The residue that stood out first at this site belonged to the target: a phenylalanine at the end of a helix, with a second phenylalanine right behind it in the loop. An exposed aromatic pair like that offers a binder a greasy surface to cover. Around it lay a very different neighborhood, with lysines, an arginine, acids and a pair of threonines. The target was a SAM-dependent methyltransferase from Pseudomonas, possibly just one domain of it. The binder was a 79-residue minibinder built from helices.

Everything here, shapes and verdicts alike, came out of structure prediction; nothing was measured at the bench.

Target sequence: MTPVILSRKLTTSLPKIEAEKLCSEFSLWKDDGIGPGDFFGKDTAFARPPEVVRMGIRKVHLETPDVQDLWNAMLEAGKNNPLKFTSDKILVYGSLADLEHAPYLLLTILEPGHDQMEDPYVVRSLGVFYESERQQIGKFFPAGHWMTYGFPGTTD

Starting binder sequence: SLMSDIVWHSYKAFIKISEAKSLEELKEIVEKVKKETKEFVKELKKAGASEKDLKLVKKYNKVLAKEAKEQEEKLKALQ

The two are predicted to dock like this:
Amino acid sequence: MTPVILSRKLTTSLPKIEAEKLCSEFSLWKDDGIGPGDFFGKDTAFARPPEVVRMGIRKVHLETPDVQDLWNAMLEAGKNNPLKFTSDKILVYGSLADLEHAPYLLLTILEPGHDQMEDPYVVRSLGVFYESERQQIGKFFPAGHWMTYGFPGTTD
Amino acid sequence: SLMSDIVWHSYKAFIKISEAKSLEELKEIVEKVKKETKEFVKELKKAGASEKDLKLVKKYNKVLAKEAKEQEEKLKALQ
């Protein structure tokens, strides 16, 4: 099961039930690689600036009520091109592949996502935020105890 | 699960401590966290928490105490 860690920002902004759903759906999505349209759509890396690109943070579009009918219709029609499953609610995340169990860190949700991602100040701020959150993870989650937000197995 | 409840409780407490803006606020947060954790442990025991679950709470309490000390040092350096 792919470990998923929430940033402090998402932990304080989401109710526990929503946070658990986000983490569990994200973990299943990475485990199975199941195609777009259930909860996660278009998933791309940042193209610039170079310092953010090197961090390897990514953005994935989330299903919202206003796109749900369209995404479902595309799925029923057999369409599976992930680039077509777009929304304006975007989850920013990173892979901590250099850590044990390679956990994913879920950083923040951008809404309106497209406007914010076109702002170079916002994108650079995400890079700074990612590095800050990476430093905090080791303080709370000791090495080797990375988990989904259901947290089974952290005590062994 | 009780493990997820323990981590959720402890992580939210950690965040409050790490984001305290003054020594006075930090003191108030730490006291509130201690009281809330005592009540949380009572609820865990009523829900059938194992010795392993309760040891996890104690492990995270040590993490919280370490963070409180580090935050205190950070705030003293700013004031």

The phenylalanines were the target's F140 and F141. In the starting model, the binder's helix 1 supplied most of the contact. Its V7, S10, Y11 and F14 lay against F140, W8 covered K16 and T11, I15 sat over R8, T11 and T12, and D5 formed a salt bridge with K16. From helix 3, Y60 and V63 reached F140, while E67 and E70 paired with K139. This was the first template.

The first step combined W8E and S10F on helix 1 with Y60W on helix 3. The predicted effect was strongly negative, and the template stayed. W8 had packed on the target's T11, K16 and A19, and both S10 and Y60 on F140. The variant's own contacts could not be read reliably. One possible reason is that glutamate gave up the broad aromatic surface of W8, but the three substitutions were not separated.

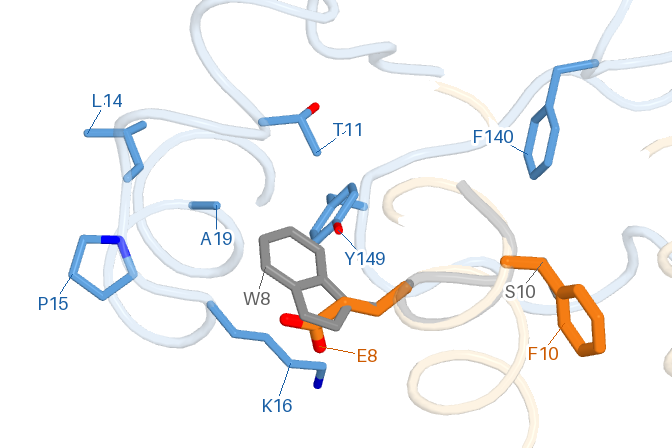
Binder substitutions W8E and S10F, old side chains gray and new ones orange, laid onto the earlier pose near target residues T11, K16, A19 and F140 in blue. Throughout, dashed lines are the polar contacts of just the one model drawn; only those that persist from model to model count as bonds in the text.

Next came W8Y, Y11W and F14Y on helix 1, with Y60F on helix 3. The predicted effect was positive, and all four became part of the template. Y8 kept its packing on K16. W11 held the hydrogen bond from its side chain to the backbone of L6, added one to T11, and now packed on R8, I137 and F151 as well as T11 and F140. Y14 gained a hydrogen bond to Q136, and F60 still packed on F140. The larger aromatic surface at 11 may have helped, though the credit belongs to the group.

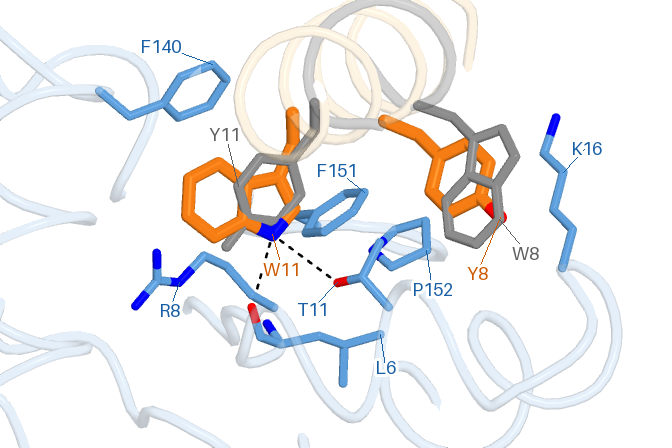
Binder substitutions Y11W and W8Y beside target residues L6, T11, K16, F140 and F151.

The following step put Y8D, W11L and I15Q on helix 1 and F60W on helix 3. A large negative effect was predicted, so the template was unchanged. At stake were Y8's packing on K16, I15's on R8, T11 and T12, F60's on F140, and the whole W11 network. No trustworthy placement emerged for the new side chains. Leucine cannot hydrogen bond through its side chain, so W11L probably cost the link to L6.

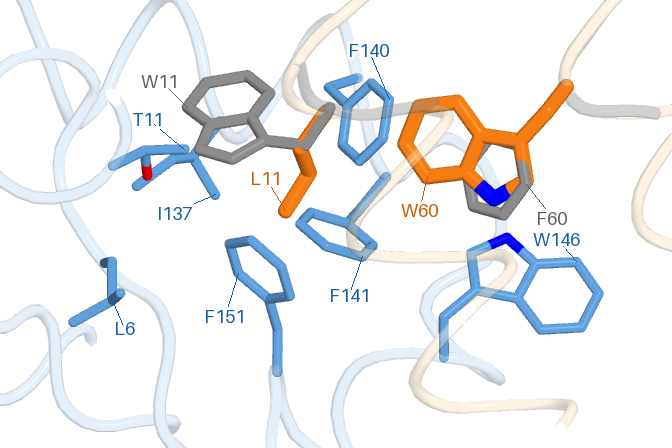
Binder substitutions W11L and F60W laid onto the earlier pose, with target residues L6, T11, I137, F140 and F151.

Two positions changed in the next step: I15F on helix 1 and E70T on helix 3. Again the predicted effect was strongly negative, and neither was kept. I15 had rested on R8, T11 and T12; E70 had formed a salt bridge with K139. Threonine carries no charge to offer that lysine, and phenylalanine is bulkier than isoleucine. Either could have contributed, and the model was too uncertain to say which.

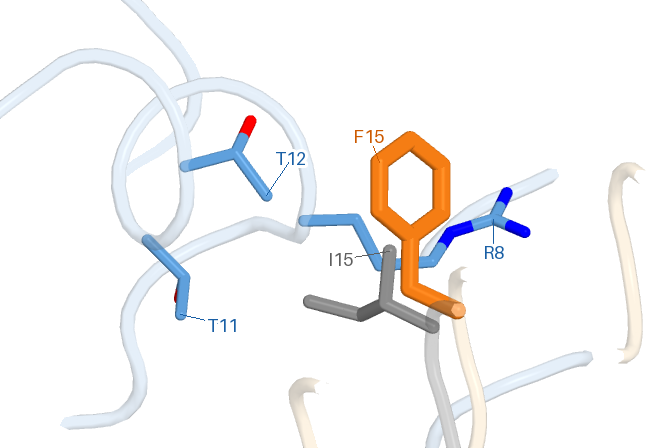
Binder substitution I15F near target residues R8, T11 and T12.

Y8L on helix 1 was then paired with L56I on helix 3. The predicted effect was negative, and the template held. Y8 had packed on K16, whereas L8 made only faint contact with T11, K16 and Y149. Position 56 had no steady target contact before or after, so suspicion falls on Y8L, perhaps because leucine lacks an aromatic face for the lysine. K12 did gain packing on T11, without rescuing the result.

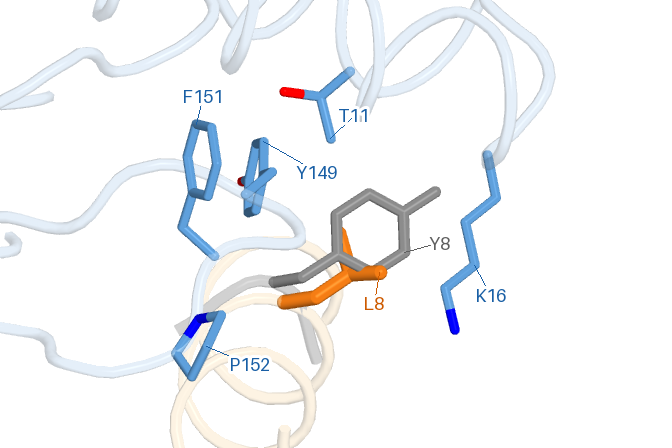
Binder substitution Y8L near target residues T11, K16, Y149 and P152.

W11Y and I15Q on helix 1 were joined by E67Y on helix 3. This was another strongly negative prediction, and the template stood. W11Y restored the starting residue at 11, I15Q removed a greasy side chain from above R8, T11 and T12, and E67Y took away a negative charge that had paired with K139. With the variant's pose unreliable, the loss of that charge is a plausible factor but not an isolated one.

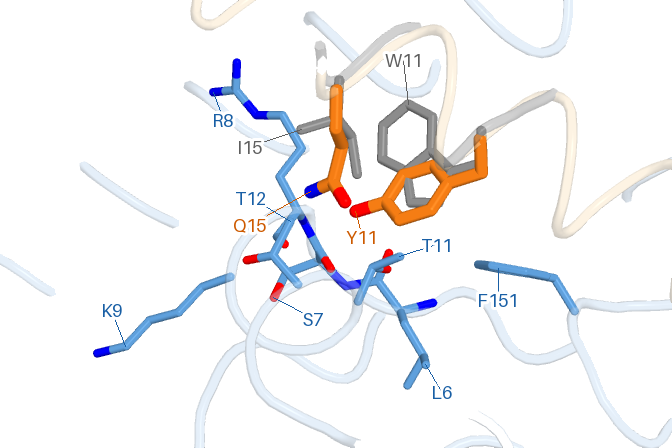
Binder substitutions W11Y and I15Q laid onto the earlier pose, with target residues L6, R8, T11 and T12.

The next step brought S4N, Y8D and S18G on helix 1 and F60Y on helix 3. The predicted effect was negative by a wide margin, and nothing was carried forward. S4 had only grazed F151, P152 and T154, and S18 had only grazed R8 and Q136. Y8 on K16 and F60 on F140 were the firmer contacts. Aspartate could in principle attract K16, but it has no aromatic surface to lay on it. The new contacts remained unclear.

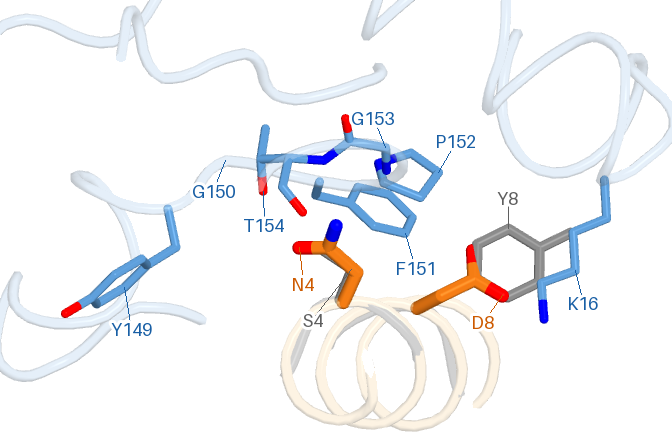
Binder substitutions S4N and Y8D laid onto the earlier pose, with target residues K16, F151, P152 and T154.

V7K and Y8R on helix 1 came with K38E on helix 2. A strongly negative effect was predicted, leaving the template in place. V7 had packed on F141 and F151, Y8 on K16, and K38 on nothing steady in the target. The new side chains could not be placed with confidence. Like charges repel, so arginine facing K16 was probably unfavorable, and V7K put a charge where the neighbors were aromatic.

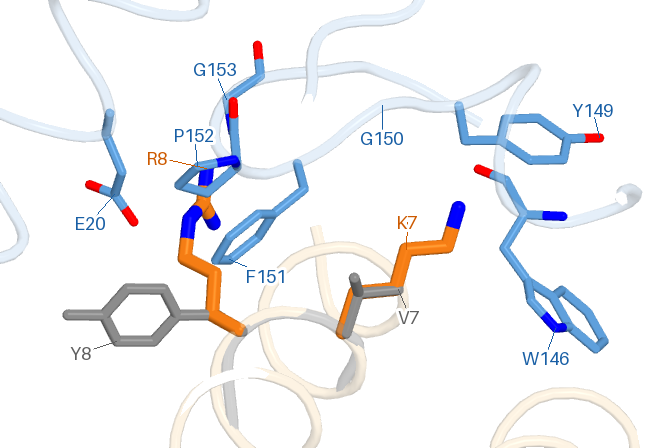
Binder substitutions Y8R and V7K laid onto the earlier pose, with target residues E20, Y149, F151 and P152.

M3S on helix 1 was tried with L56F, F60L and E67Y on helix 3. The predicted effect was negative, and the template remained. S3 lost M3's packing on Y149, L60 only brushed F140, and Y67 traded the salt bridge with K139 for a light touch on Q136. F56, like L56, found no steady partner. E19 also lost its salt bridge with R8. Weaker packing and fewer charge pairs fit the outcome, but no single substitution can be blamed.

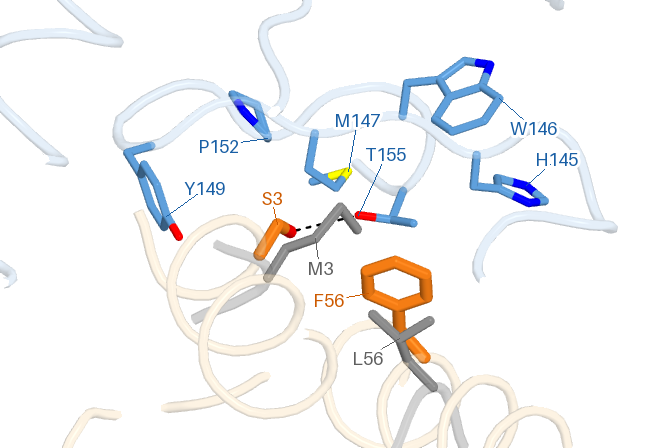
Binder substitutions M3S and L56F near target residues H145, W146, Y149 and P152.

All three substitutions in the next step sat on helix 1: Y8T, S10L and W11N. The prediction was strongly negative, and the template was kept. They touched the packing on K16, the packing on F140, and the broad W11 contact with its hydrogen bonds to L6 and T11. Asparagine is polar and much smaller than tryptophan, so it probably could not cover the same surface. The variant's actual contacts were not resolved.

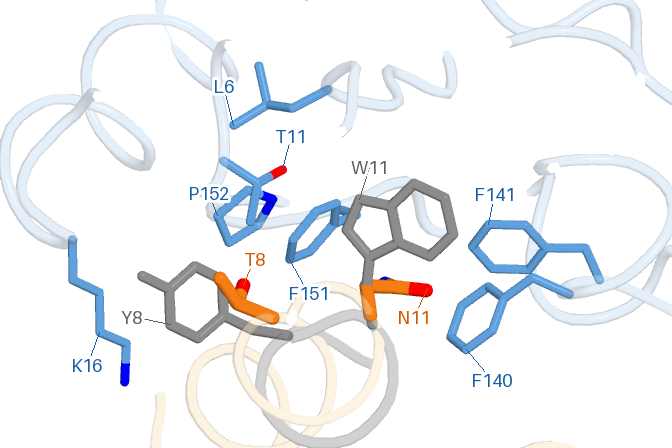
Binder substitutions W11N and Y8T laid onto the earlier pose, with target residues L6, T11, K16, F140 and F151.

Y8W, S10F and I15G on helix 1 were combined with K21S in the loop after it. The predicted effect was negative, and the template did not change. On paper this looked generous: W8 packed on L6, T11, K16 and A19, F10 kept packing on F140, and W11 and K12 gained contacts with F141 and T11. G15, however, only grazed R8, and Y14 shifted its packing from Q136 to R8. Position 21 had no steady contact either way. The added contacts do not explain the drop.

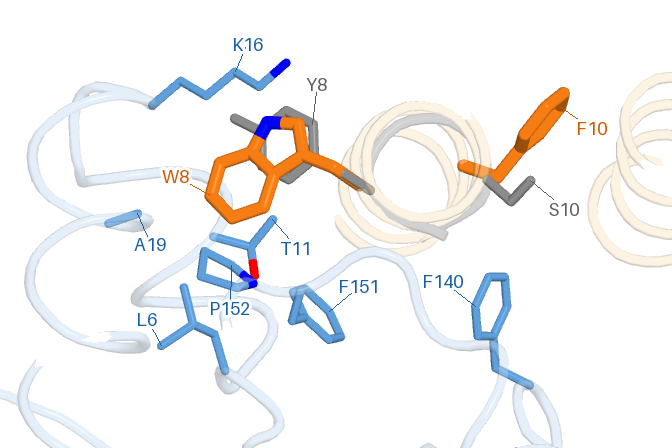
Binder substitutions Y8W and S10F near target residues L6, T11, K16, A19 and F140.

M3P on helix 1 was joined by K59M and E67V on helix 3. The predicted effect was positive, and all three entered the template. P3 kept the packing on Y149. K59 had hardly met A143, while M59 packed on P142 and H145. V67 gave up the salt bridge with K139, though E70 remained available to that lysine. S1 also gained packing on D156. Methionine's uncharged, greasy side chain may have suited P142 better than lysine did.

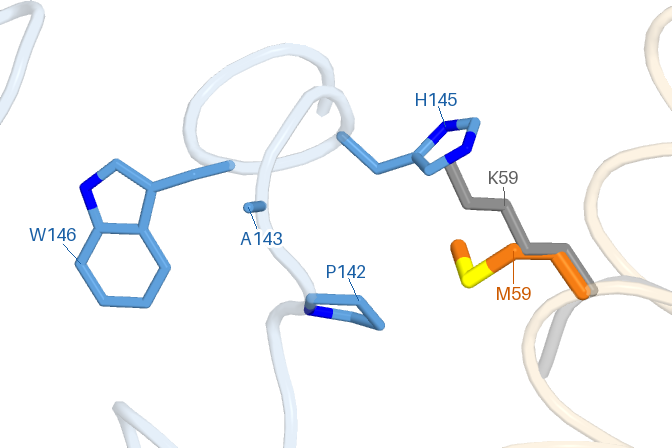
Binder substitution K59M near target residues P142, A143, H145 and W146.

E19R on helix 1 then met L56Q and V63W on helix 3. A strongly negative effect was predicted, and the template was retained. E19 had formed a salt bridge with R8, L56 now packed on Y149, and V63 packed on F140 and P142. Arginine at 19 would set positive against positive, a likely penalty. The pose was too uncertain to weigh it against the other two.

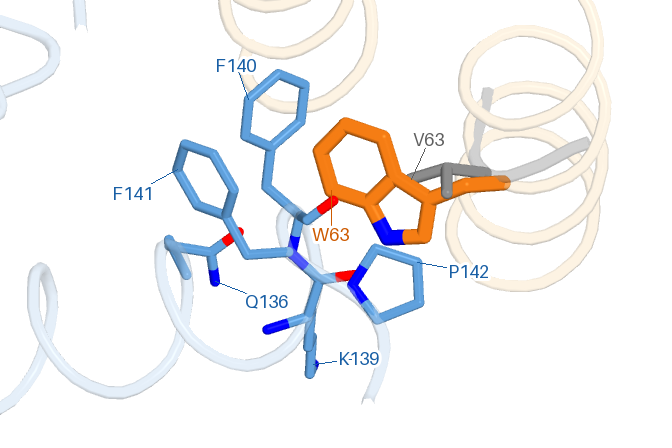
Binder substitution V63W laid onto the earlier pose, with target residues K139, F140, F141 and P142.

W11R and E19D, both on helix 1, followed. The predicted effect was strongly negative, and the template stood. This time the contacts were legible. R11 kept the hydrogen bond to the backbone of L6, gained one to Q136 and still packed on F140, but lost the packing on R8, T11 and F151 and the hydrogen bond to T11. D19 no longer held R8. A positive side chain close to R8 was probably a poor exchange for tryptophan.

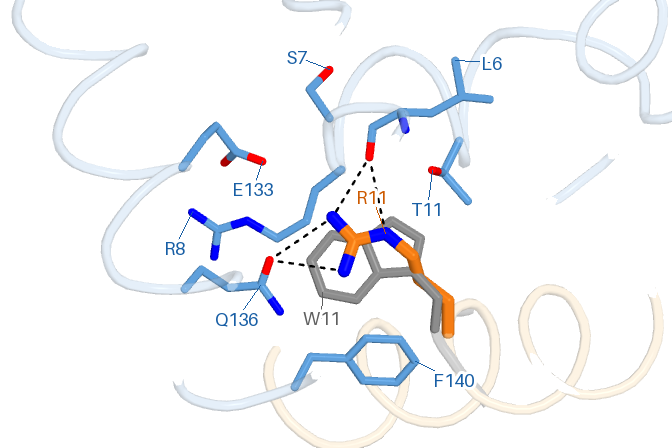
Binder substitution W11R near target residues L6, R8, T11, Q136 and F140.

The same E19D returned, now with I15V, also on helix 1. The predicted effect was negative, though less severely so, and neither was adopted. V15 kept its packing on R8 but lost T11 and T12. D19 only skimmed R8, where E19 had made a salt bridge. Aspartate has the same charge on a shorter side chain, which may explain its weaker hold.

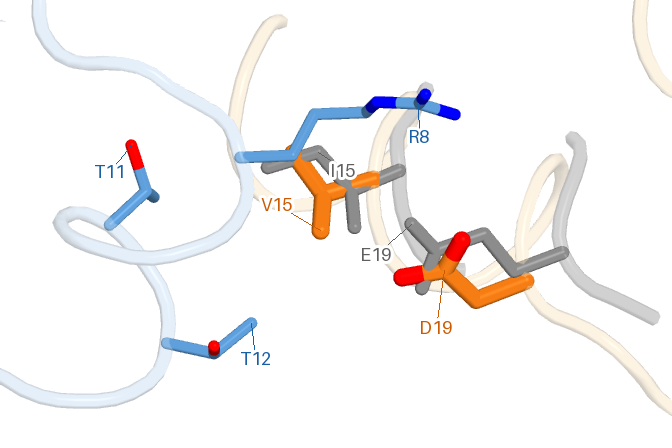
Binder substitutions I15V and E19D near target residues R8, T11 and T12.

I15A on helix 1 came with I29V on helix 2. The predicted effect was positive, and both joined the template. A15 kept only the packing on R8. Around it, W11 packed on I137, K12 packed on T11, and S18 formed a hydrogen bond to R8, while S1 lost D156 and M59 lost P142. Position 29 had no steady target contact before or after. The smaller alanine may have let its neighbors settle closer, but the pair was not tested separately.

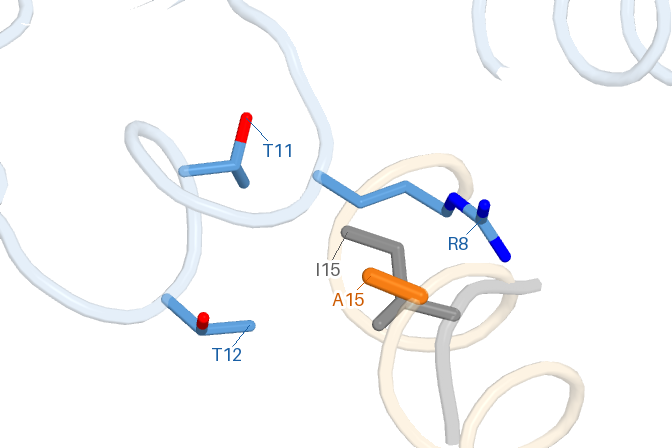
Binder substitution I15A near target residues R8, T11 and T12.

K12Q on helix 1, T37I on helix 2 and M59E on helix 3 were next. The predicted effect was essentially neutral, so the template stayed as it was. Q12 kept its packing on T11 and added a hydrogen bond to that residue's backbone, while W11 lost its own hydrogen bond to T11. E59 merely skimmed H145, where M59 had packed. Position 37 touched nothing steadily. Gains and losses may simply have offset each other.

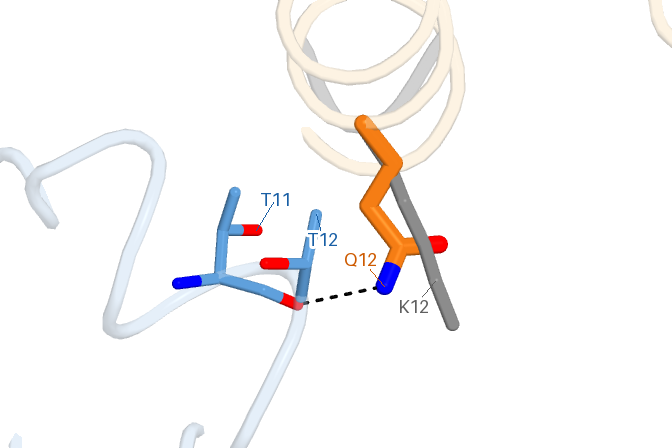
Binder substitution K12Q near target residues T11 and T12.

V7K and S10Y on helix 1 were combined with V63I on helix 3. The predicted effect was strongly negative, and the template was left alone. K7 kept F141 and gained a hydrogen bond to the backbone of H145, but lost Y149 and F151. Y10 still packed on F140, and I63 on F140 and P142. E19 turned from R8 to T12, breaking its salt bridge. Lysine's charge probably suited the aromatic residues around position 7 less well than valine.

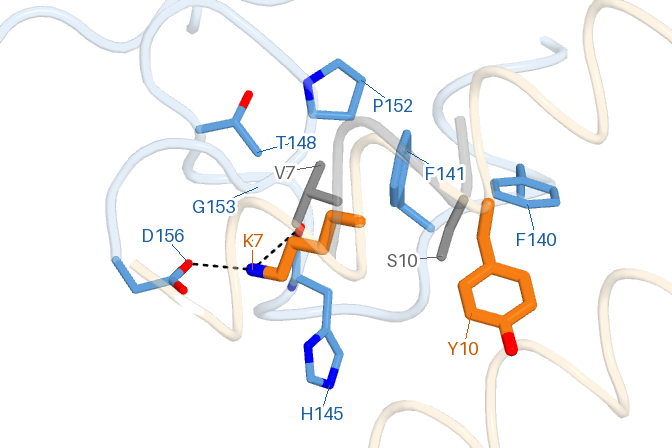
Binder substitutions V7K and S10Y near target residues F140, F141, H145 and P152.

V7L, Y8V and S10W, all on helix 1, made up another step. The prediction was strongly negative, and the template was unchanged. V7 had packed on F141, Y149 and F151, Y8 on K16 and P152, and S10 on F140. Leucine and tryptophan are larger than the residues they replaced, so crowding is possible, while Y8V again removed an aromatic ring. No dependable model of the new contacts was available to test either idea.

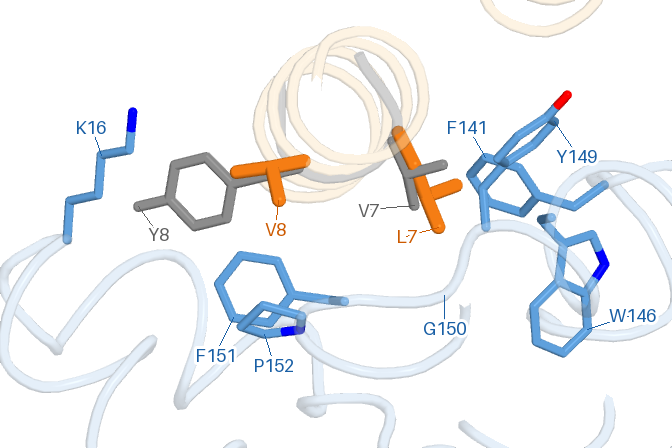
Binder substitutions V7L and Y8V laid onto the earlier pose, with target residues K16, F141, Y149, F151 and P152.

That closed the series. The best design overall was the template formed when I15A and I29V were added. It also carried M3P, W8Y, Y11W, F14Y, K59M, Y60F and E67V, and its predicted improvement over the start was large.

Final binder sequence: SLPSDIVYHSWKAYAKISEAKSLEELKEVVEKVKKETKEFVKELKKAGASEKDLKLVKMFNKVLAKVAKEQEEKLKALQ

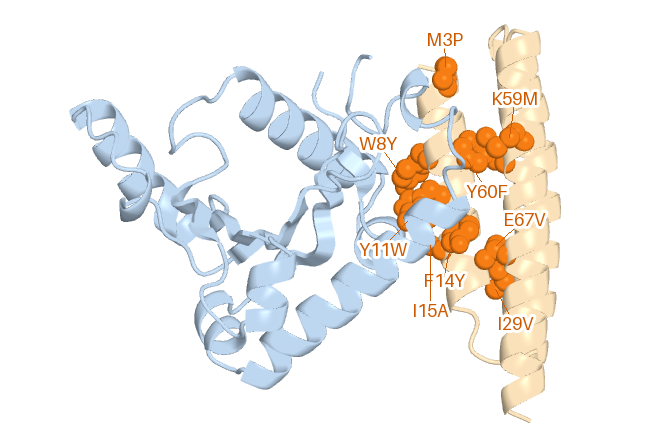
The whole final complex, target pale blue and binder pale orange, with the side chains that differ from the start shown as orange spheres.

So what did this target want from a binder, as far as the predictions could tell? First, a tryptophan at binder position 11, spread over R8, T11, I137 and F140 and hydrogen bonded to the backbone of L6. Every replacement tried there fell in a strongly negative step, always with company.

At position 8, the predictions favored tyrosine against K16 and P152. Acids, arginine, threonine, leucine and valine all sat in losing steps, and so did a return to tryptophan, despite its wider contact. Position 7 favored valine among the aromatic residues; lysine and leucine did not fare well. Position 10 favored small serine beside F140, since no larger side chain tried there was in a winning step.

Position 15 favored alanine, with the caution that it arrived alongside I29V. Glycine, valine, glutamine and phenylalanine appeared only in losing combinations, so neither small size nor greasiness alone settles it.

For charge, the model kept D5 on K16, E19 on R8 and E70 on K139. Shortening or reversing E19 went with losses, while E67 proved dispensable in the company of M3P and K59M. On helix 3, phenylalanine at 60 and valine at 63 covered F140, and an uncharged methionine at 59 met H145, though glutamate there came out about even in its group.

The things to avoid, on these predictions, were charge among the aromatics at position 7, bulk at position 10, and any trade of W11 for something smaller or charged. Counting contacts was not enough either: some variants gained them and still ranked lower. Most substitutions traveled in groups, so these are leanings to test one at a time, and whether the final design binds at all remains unknown.